# Reading an antibody interface on a YlmC/YmxH family sporulation protein

A glycine sits in the middle of this site, in an exposed loop between a threonine and a glutamate. Having no side chain, it leaves the target's surface low at that point, with polar and charged neighbours on either side. Around the loop lie strands that offer small greasy patches and a pair of lysines. The target is a sporulation protein of the YlmC/YmxH family from Eubacteriaceae, and the binder is an antibody Fv, a heavy and a light variable domain. Structures and binding outcomes alike are computed here; none is measured in a laboratory.

Target sequence: MRWQELKNREIIDVSTGERLGLLGDCDLEFDPKSGQILKLLIPEIRGYLSFMSDKKFYSVSWDKIKKIGSDTVIIEK

Starting binder, the first parent sequence: VH: EVQLVQSGAEVKKPGSSVKVSCKASGGTSKNYMDNWVRQAPGQGLEWMGGIAAEFGVTNYAQKFQGRVTITADESTSTAYMELSSLRSEDTAVYFCARNDLLKGPYLDIWGQGTMVTVSS VL: QSVLTQPPSASGTPGLRVTISCSGSSSNSGGPIINWYQHLPGTAPKLLIHSNNKRASGVPDRFSGSKSGTSASLAISGLQSEDEADYYCAAADSSQGTHVFGGGTKLTVL

Predicted complex (target, then binder):
Amino acid sequence: MRWQELKNREIIDVSTGERLGLLGDCDLEFDPKSGQILKLLIPEIRGYLSFMSDKKFYSVSWDKIKKIGSDTVIIEK
Amino acid sequence: EVQLVQSGAEVKKPGSSVKVSCKASGGTSKNYMDNWVRQAPGQGLEWMGGIAAEFGVTNYAQKFQGRVTITADESTSTAYMELSSLRSEDTAVYFCARNDLLKGPYLDIWGQGTMVTVSS
Amino acid sequence: QSVLTQPPSASGTPGLRVTISCSGSSSNSGGPIINWYQHLPGTAPKLLIHSNNKRASGVPDRFSGSKSGTSASLAISGLQSEDEADYYCAAADSSQGTHVFGGGTKLTVL
Repeated sequence: MRWQELKNREIIDVSTGERLGLLGDCDLEFDPKSGQILKLLIPEIRGYLSFMSDKKFYSVSWDKIKKIGSDTVIIEK
Repeated sequence: EVQLVQSGAEVKKPGSSVKVSCKASGGTSKNYMDNWVRQAPGQGLEWMGGIAAEFGVTNYAQKFQGRVTITADESTSTAYMELSSLRSEDTAVYFCARNDLLKGPYLDIWGQGTMVTVSS
Repeated sequence: QSVLTQPPSASGTPGLRVTISCSGSSSNSGGPIINWYQHLPGTAPKLLIHSNNKRASGVPDRFSGSKSGTSASLAISGLQSEDEADYYCAAADSSQGTHVFGGGTKLTVL
């Protein structure tokens, strides 16, 4: 599966059902030796305010992904 | 057409516990969270906690941490809320309510409510 | 923890428009996303508006929601006597994995 196939999927926090943004707006942390994806970096500030401050990310371990659906990705923060 | 049907009214003494059930019927549901919300007489709605049993996730409001236990039995499509060390202030109507995790955090399906009365 | 503040009461005249406000304390995106519930005494609460301004299934179009900054509003046009109820705004708090309700607004139709 290619990252471009996932980028438009919406991230859902399993704790509440809240939308955390699009997967394509996230950054990734990976091990350059193995290529293993370690963390998903979800932007904390979106829209107008994101350009006025240093970019901040909420870090989620990759193994906290509970389900990858056709339109959604369910995570546990 | 999922419906949530709760167990019947209860009268309890202070210091005891109550366990309220919430059974889902009318179809198969996935990707949901069951929530517990109460209303004491003359008071507003108060979220107590919720469970997404499919994903092994349970959360509680800080006020109830340590007194409330929320569980589920997926084989019977039933969620449970147990409140211990009951006080007269726990007299309330207790609702279960469900949100579809794929739609949002809003509670679109509600049980009929269970009256719990705590009196000596 | 987020707090949602509502007026404790409101009143309106049949056929006219009434609004009920809900203000939240700070959040990352100019306030939390707001959902609205109607609660008729003796019944279960009912979802009216979700995601700030989306009507739930079966809700008449005379109910509408809006949000500007940290302030949200429920509007009821063509007010009817059956609209006399308690109204609650609500939001999720993903930082704590919780939900919060406003204190509720008792609407009287005069």

Binder residues carry the prefix H: or L: for their chain and are counted sequentially along it, not by an antibody numbering scheme. Residues of the protein being bound are always called target residues. In each round, mutations are made in the parent sequence, the best design so far.

1. Is binding lost with H:p.Asn31Asp and L:p.Gly31Asn together?

Prediction: No, it's gained. Both mutations enter the parent sequence. H:Asn31, in the first heavy-chain loop, hydrogen-bonds to target Lys67; H:Asp31 packs against that lysine and forms a salt bridge with it. Opposite charges probably help here. L:31, in the first light-chain loop, has no steady target contact before or after, and this round cannot separate the two contributions.

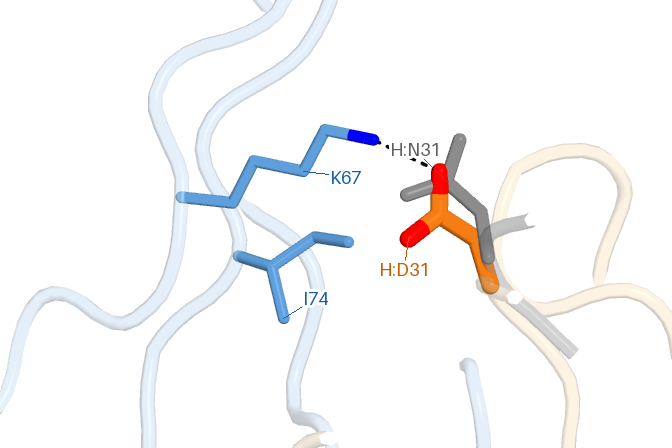
Close-up of H:p.Asn31Asp with target Lys67 and Ile74; the old side chain is gray, the new one orange and the target's residues blue. Dashes in these pictures mark polar contacts in a single prediction; the description keeps to bonds found in a majority of the models.

2. Could you be kind and say whether after H:p.Pro105Arg the binder attaches to the target better than before?

Prediction: No, it attaches far less well, and the parent sequence stays as it is. H:Pro105, in the third heavy-chain loop, packs on target Gly17 and Glu18. With arginine, the model no longer places the binder reliably, so there are no new contacts to read. The likely difficulty is size: a long side chain replaces a compact one, even though its charge is opposite to that of Glu18.

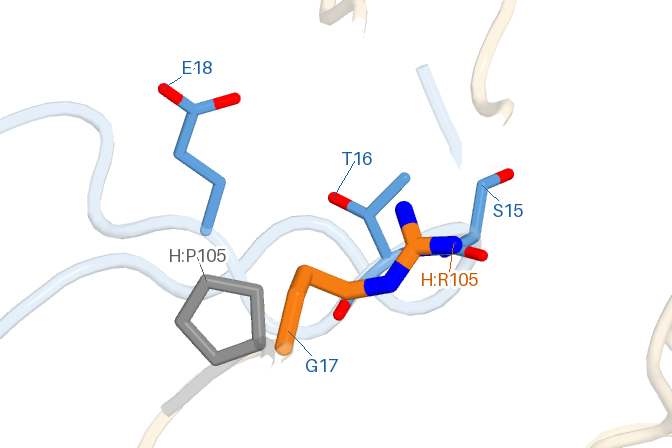
Close-up of H:p.Pro105Arg, laid onto the earlier design's pose, with target Ser15, Thr16, Gly17 and Glu18.

3. How would you characterise the impact of H:p.Asp31Ala on the bound state?

Prediction: The bound state is destabilised, and the parent sequence keeps its aspartate. H:Asp31 packs on target Lys67 and pairs with its charge; H:Ala31 has only a marginal contact with target Ile74. Elsewhere, H:Pro105 gains packing on target Thr16, while H:Leu102 loses its packing on target Thr72. The missing negative charge is the plainest likely reason.

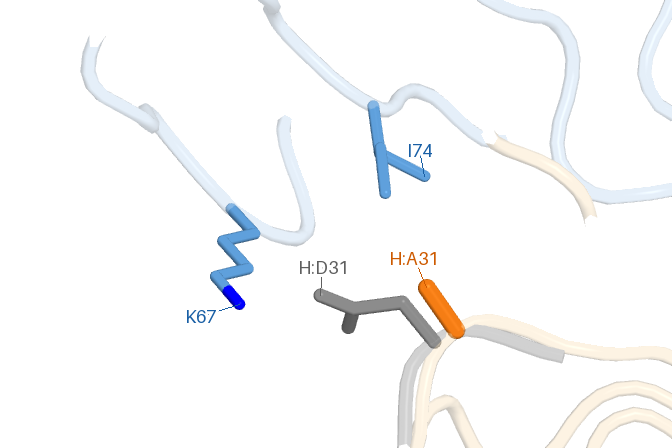
Close-up of H:p.Asp31Ala with target Lys67 and Ile74.

4. Would you keep the L:p.Asp93Asn variant or drop it?

Prediction: Drop it; binding suffers. The parent sequence is unchanged. L:Asp93, in the third light-chain loop, only grazes target Thr16, and the asparagine variant has no reliable modelled placement. So slight a contact does not explain the decline.

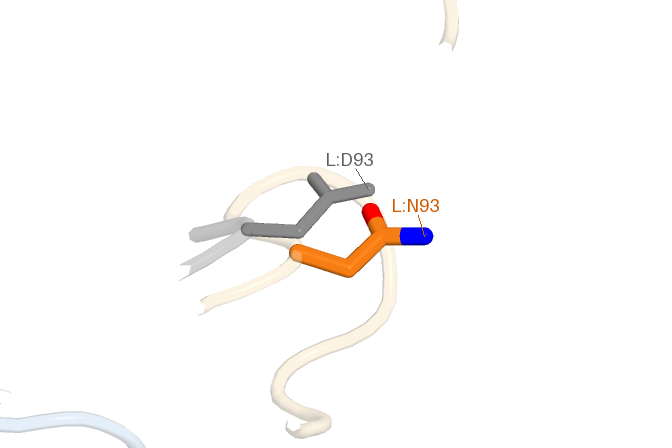
Close-up of L:p.Asp93Asn, with no target residue close enough to be drawn.

5. Does H:p.Leu101Met strengthen the binding of the binder to the target?

Prediction: No, binding gets much weaker, and leucine stays in the parent sequence. H:Leu101, in the third heavy-chain loop, packs on target Val14, and its backbone hydrogen-bonds to target Arg19. The methionine variant cannot be placed with confidence. Since methionine is also nonpolar, greasiness alone is apparently not enough; the shape of the side chain may matter too.

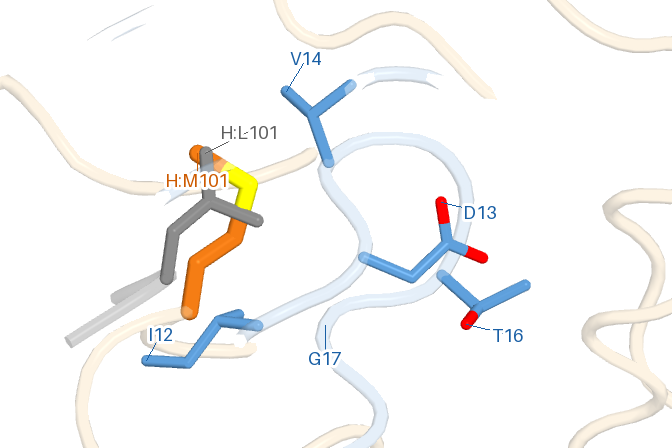
Close-up of H:p.Leu101Met with target Ile12, Asp13, Val14, Thr16 and Gly17.

6. Is binding lost with H:p.Leu101Gly and L:p.Gly97Tyr together?

Prediction: Yes, binding declines sharply, and neither mutation is carried forward. The glycine at H:101 has no side chain to pack on target Val14. L:Gly97, in the third light-chain loop, makes only marginal contact with target Ser15 and Thr16, and tyrosine puts a large aromatic ring there. No trustworthy placement results, and the pair cannot be untangled from this round.

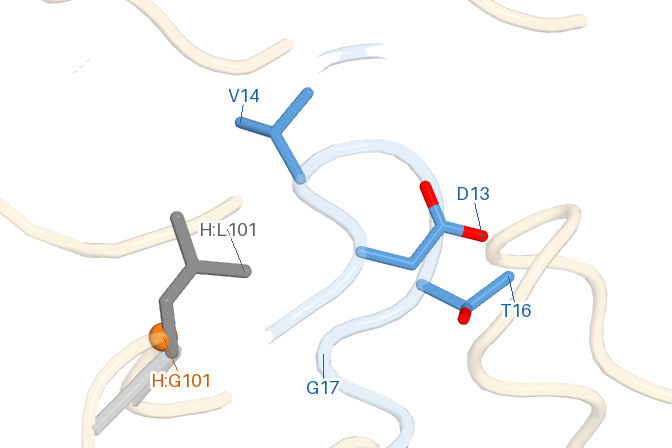
Close-up of H:p.Leu101Gly, laid onto the earlier design's pose, with target Asp13, Val14, Thr16 and Gly17.

7. Could you be kind and say whether after H:p.Leu101Gln and H:p.Gly104Ile the binder attaches to the target better than before?

Prediction: No, it attaches far less well, and the parent sequence stands. Glutamine replaces the greasy side chain facing target Val14 with a polar one. H:Gly104, nearby in the same loop, lies at the edge of contact with target Thr16, Gly17 and Arg19, and isoleucine adds bulk there. The modelled position is unreliable, and the blame cannot be divided between the two.

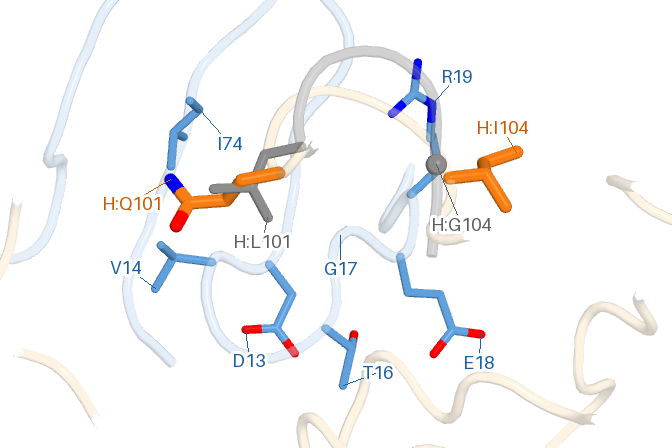
Close-up of H:p.Leu101Gln and H:p.Gly104Ile, laid onto the earlier design's pose, with target Asp13, Val14, Thr16, Gly17, Glu18, Arg19 and Ile74.

8. How would you characterise the impact of H:p.Leu101Gln, now alone, on the bound state?

Prediction: The bound state is strongly destabilised, and the parent sequence keeps leucine. Glutamine by itself is enough for a large predicted loss, which leaves the share of isoleucine at H:104 in the previous round unknown. Again the variant has no dependable pose. A polar side chain is probably a poor partner for target Val14.

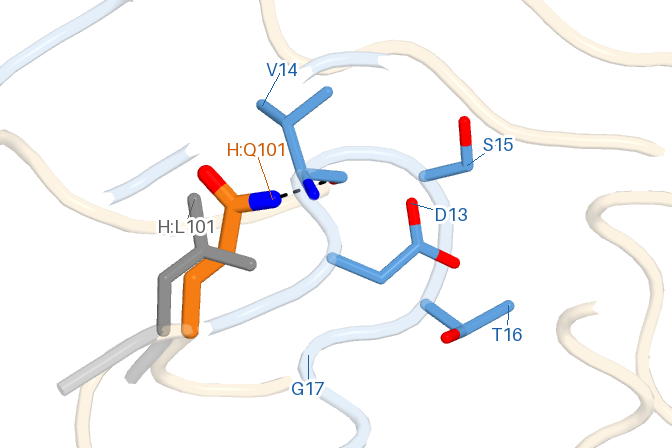
Close-up of H:p.Leu101Gln with target Asp13, Val14, Ser15, Thr16 and Gly17.

9. Would you keep the L:p.Ser94Asn variant or drop it?

Prediction: Drop it; binding suffers. The parent sequence retains L:Ser94, a third-loop residue that hydrogen-bonds to target Asp13, Thr16 and Glu18. Asparagine is polar too, yet its placement is uncertain. Its larger size may be what this crowded spot tolerates poorly.

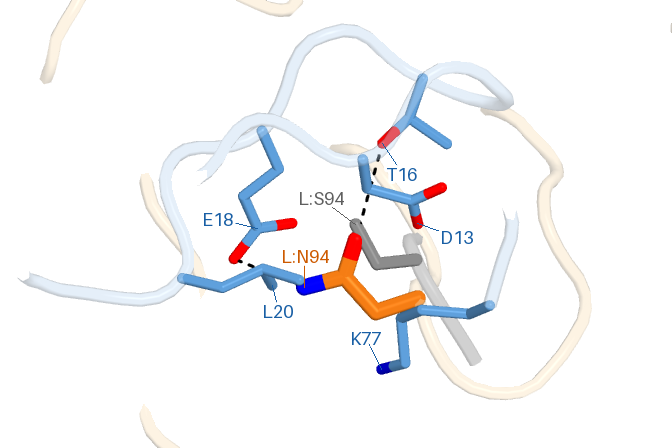
Close-up of L:p.Ser94Asn with target Asp13, Thr16, Glu18, Leu20 and Lys77.

10. Does L:p.Gly97Lys strengthen the binding of the binder to the target?

Prediction: Yes, it strengthens binding, and lysine joins the parent sequence. L:Gly97 merely skims target Ser15 and Thr16, whereas L:Lys97 packs on Ser15. The likely gain is reach, since glycine has no side chain to offer. There is a cost: H:Asn59 loses its hydrogen bond to the same serine.

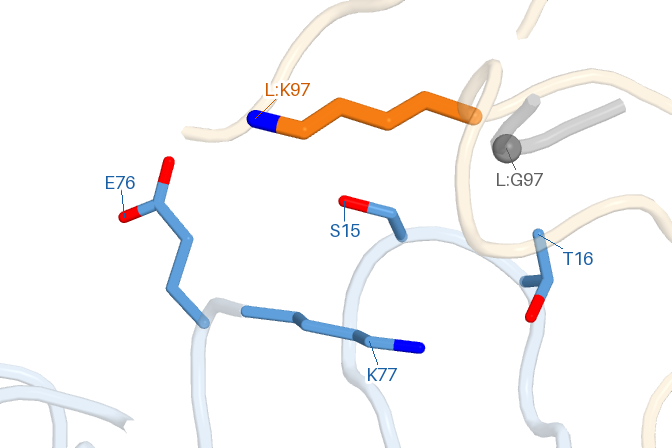
Close-up of L:p.Gly97Lys with target Ser15, Thr16, Glu76 and Lys77.

11. Is binding lost with H:p.Asn59Lys and H:p.Gly104Ser together?

Prediction: Yes, binding declines sharply, and both mutations are left out of the parent sequence. H:Asn59, in the second heavy-chain loop, now lies only at the edge of target Ser15; H:Gly104 is similarly marginal to target Thr16 and Gly17. Neither replacement is placed with confidence. Such faint starting contacts do not explain so large a drop, nor show which mutation causes it.

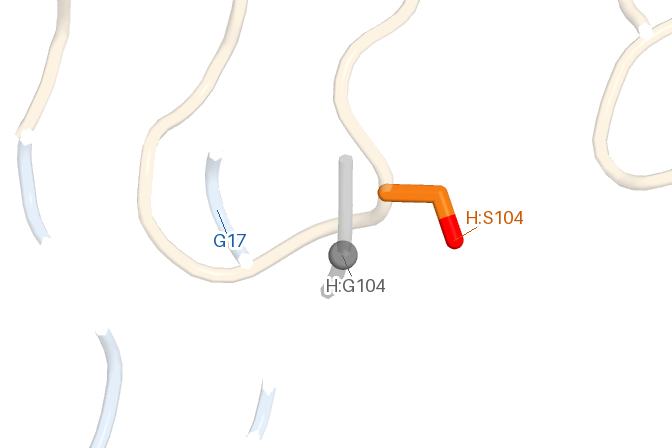
Close-up of H:p.Gly104Ser with target Gly17.

12. Could you be kind and say whether after H:p.Met33Asn the binder attaches to the target better than before?

Prediction: Yes, it attaches better, and asparagine enters the parent sequence. H:Met33, in the first heavy-chain loop, packs on target Ser15; the side chain of H:Asn33 instead hydrogen-bonds to the backbone of target Val14. A polar side chain probably suits this polar stretch better. Other contacts appear as well: H:Asn59 hydrogen-bonds to Ser15 again, H:Leu101 packs on target Ile12, and L:Ala92 packs on target Glu18.

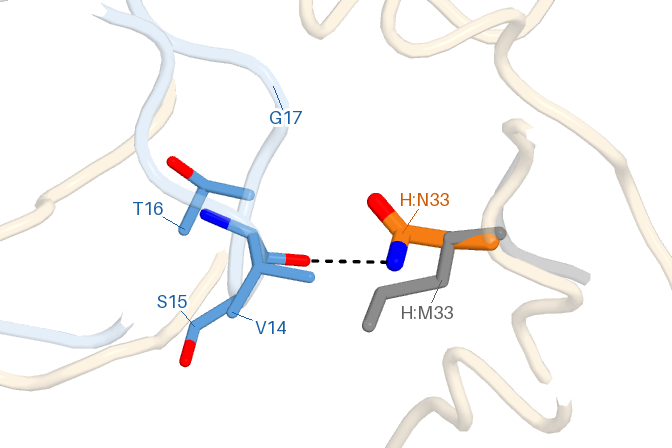
Close-up of H:p.Met33Asn with target Val14, Ser15, Thr16 and Gly17.

13. How would you characterise the impact of H:p.Leu101Gln on the bound state in this newer parent sequence?

Prediction: The bound state is destabilised, though less severely than in the older parent, and leucine stays. This time there are contacts to read. The glutamine side chain hydrogen-bonds to the backbone of target Val14, but packing on Ile12 and Val14 disappears, as does the backbone hydrogen bond to Arg19. New contacts elsewhere, including a salt bridge from H:Glu54 to target Lys67, do not make up the difference. Lost greasy packing is the likely reason.

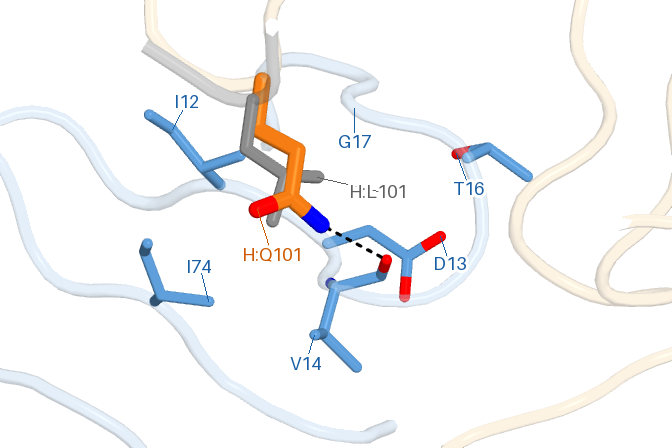
Close-up of H:p.Leu101Gln with target Ile12, Asp13, Val14, Thr16, Gly17 and Ile74.

14. Would you keep the L:p.Asp93Asn variant, tried again here, or drop it?

Prediction: Either way; binding doesn't shift appreciably. The parent sequence keeps aspartate. Both side chains just brush target Thr16 and Glu18. Nearby, L:Ser94 gains a hydrogen bond to target Lys77 but loses those to Asp13 and Thr16. Nothing in these contacts says why the same mutation looked harmful earlier.

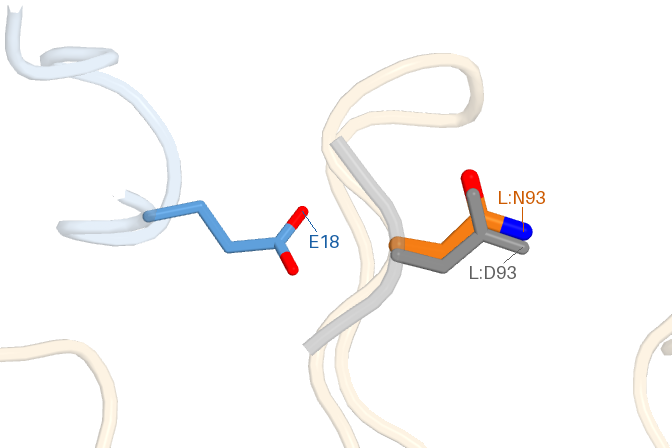
Close-up of L:p.Asp93Asn with target Glu18.

15. Does H:p.Pro105Lys strengthen the binding of the binder to the target?

Prediction: No, binding gets weaker, and proline remains in the parent sequence. H:Lys105 still packs on target Gly17 and Glu18, so its own contacts look intact. The losses are elsewhere: H:Asn99 gives up its hydrogen bond to the backbone of Thr16, H:Leu101 its packing on Ile12, and L:Ala92 its packing on Glu18. A longer side chain may disturb its surroundings.

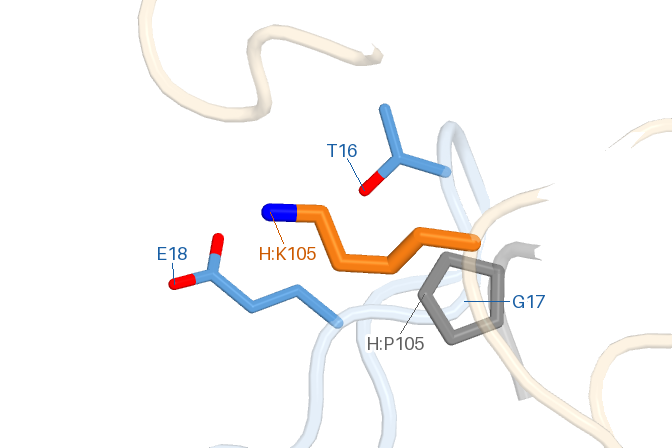
Close-up of H:p.Pro105Lys with target Thr16, Gly17 and Glu18.

16. Is binding lost with H:p.Asp31Met and L:p.Ser94Leu together?

Prediction: Yes, binding declines sharply, and neither mutation is adopted. H:Met31 still packs on target Lys67 but cannot form the salt bridge. L:Leu94 packs on target Asp13, Glu18 and Leu20, yet the hydrogen bonds of L:Ser94 to Asp13, Thr16 and Glu18 are gone. Exchanging charge and polarity for greasy surface probably hurts, though the two effects remain mixed.

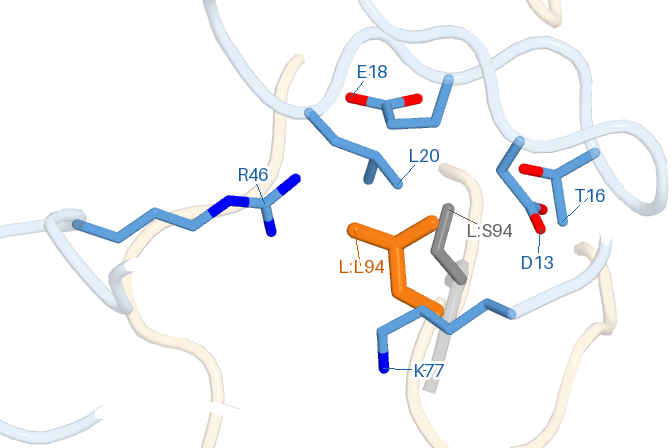
Close-up of L:p.Ser94Leu with target Asp13, Thr16, Glu18, Leu20, Arg46 and Lys77.

The best design overall is therefore the parent sequence left by round 12. It carries H:p.Asn31Asp, H:p.Met33Asn, L:p.Gly31Asn and L:p.Gly97Lys, and is predicted to bind far better than the starting binder, with moderate confidence in the modelled interface.

Final binder: VH: EVQLVQSGAEVKKPGSSVKVSCKASGGTSKDYNDNWVRQAPGQGLEWMGGIAAEFGVTNYAQKFQGRVTITADESTSTAYMELSSLRSEDTAVYFCARNDLLKGPYLDIWGQGTMVTVSS VL: QSVLTQPPSASGTPGLRVTISCSGSSSNSGNPIINWYQHLPGTAPKLLIHSNNKRASGVPDRFSGSKSGTSASLAISGLQSEDEADYYCAAADSSQKTHVFGGGTKLTVL

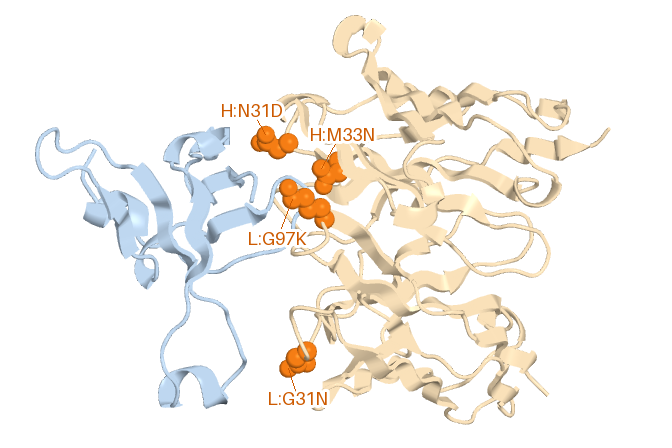
The whole final complex, with the target pale blue, the binder pale orange and the side chains that differ from the start shown as orange spheres.

What does this target want from a binder?

The predictions favor a negative charge at H:31, facing target Lys67: alanine there is worse, and methionine is worse in company with another change. At H:33 they favor a polar side chain that can reach the backbone of Val14. At H:101 they favor leucine against Ile12 and Val14; methionine and glutamine each fail alone, and glycine fails in a pair.

Beside Gly17 and Glu18, the predictions favor compact proline at H:105 over long, positively charged arginine or lysine. On the light chain, they favor small, polar serine at L:94, where asparagine is worse alone and leucine worse in a pair. They also favor lysine at L:97, which in the final model packs on Ser15 and hydrogen-bonds to the backbone of Lys77.

Some lessons stay open. Bulk at H:104 and lysine at H:59 appear only in failing pairs, so caution is reasonable but blame is unproven. L:93 gives mixed results, and L:31 is never tested alone. H:Phe55 and H:Val57 pack on the greasy strand patches, and H:Asn99 hydrogen-bonds to the backbone of Thr16; these look worth preserving, but no round tests them.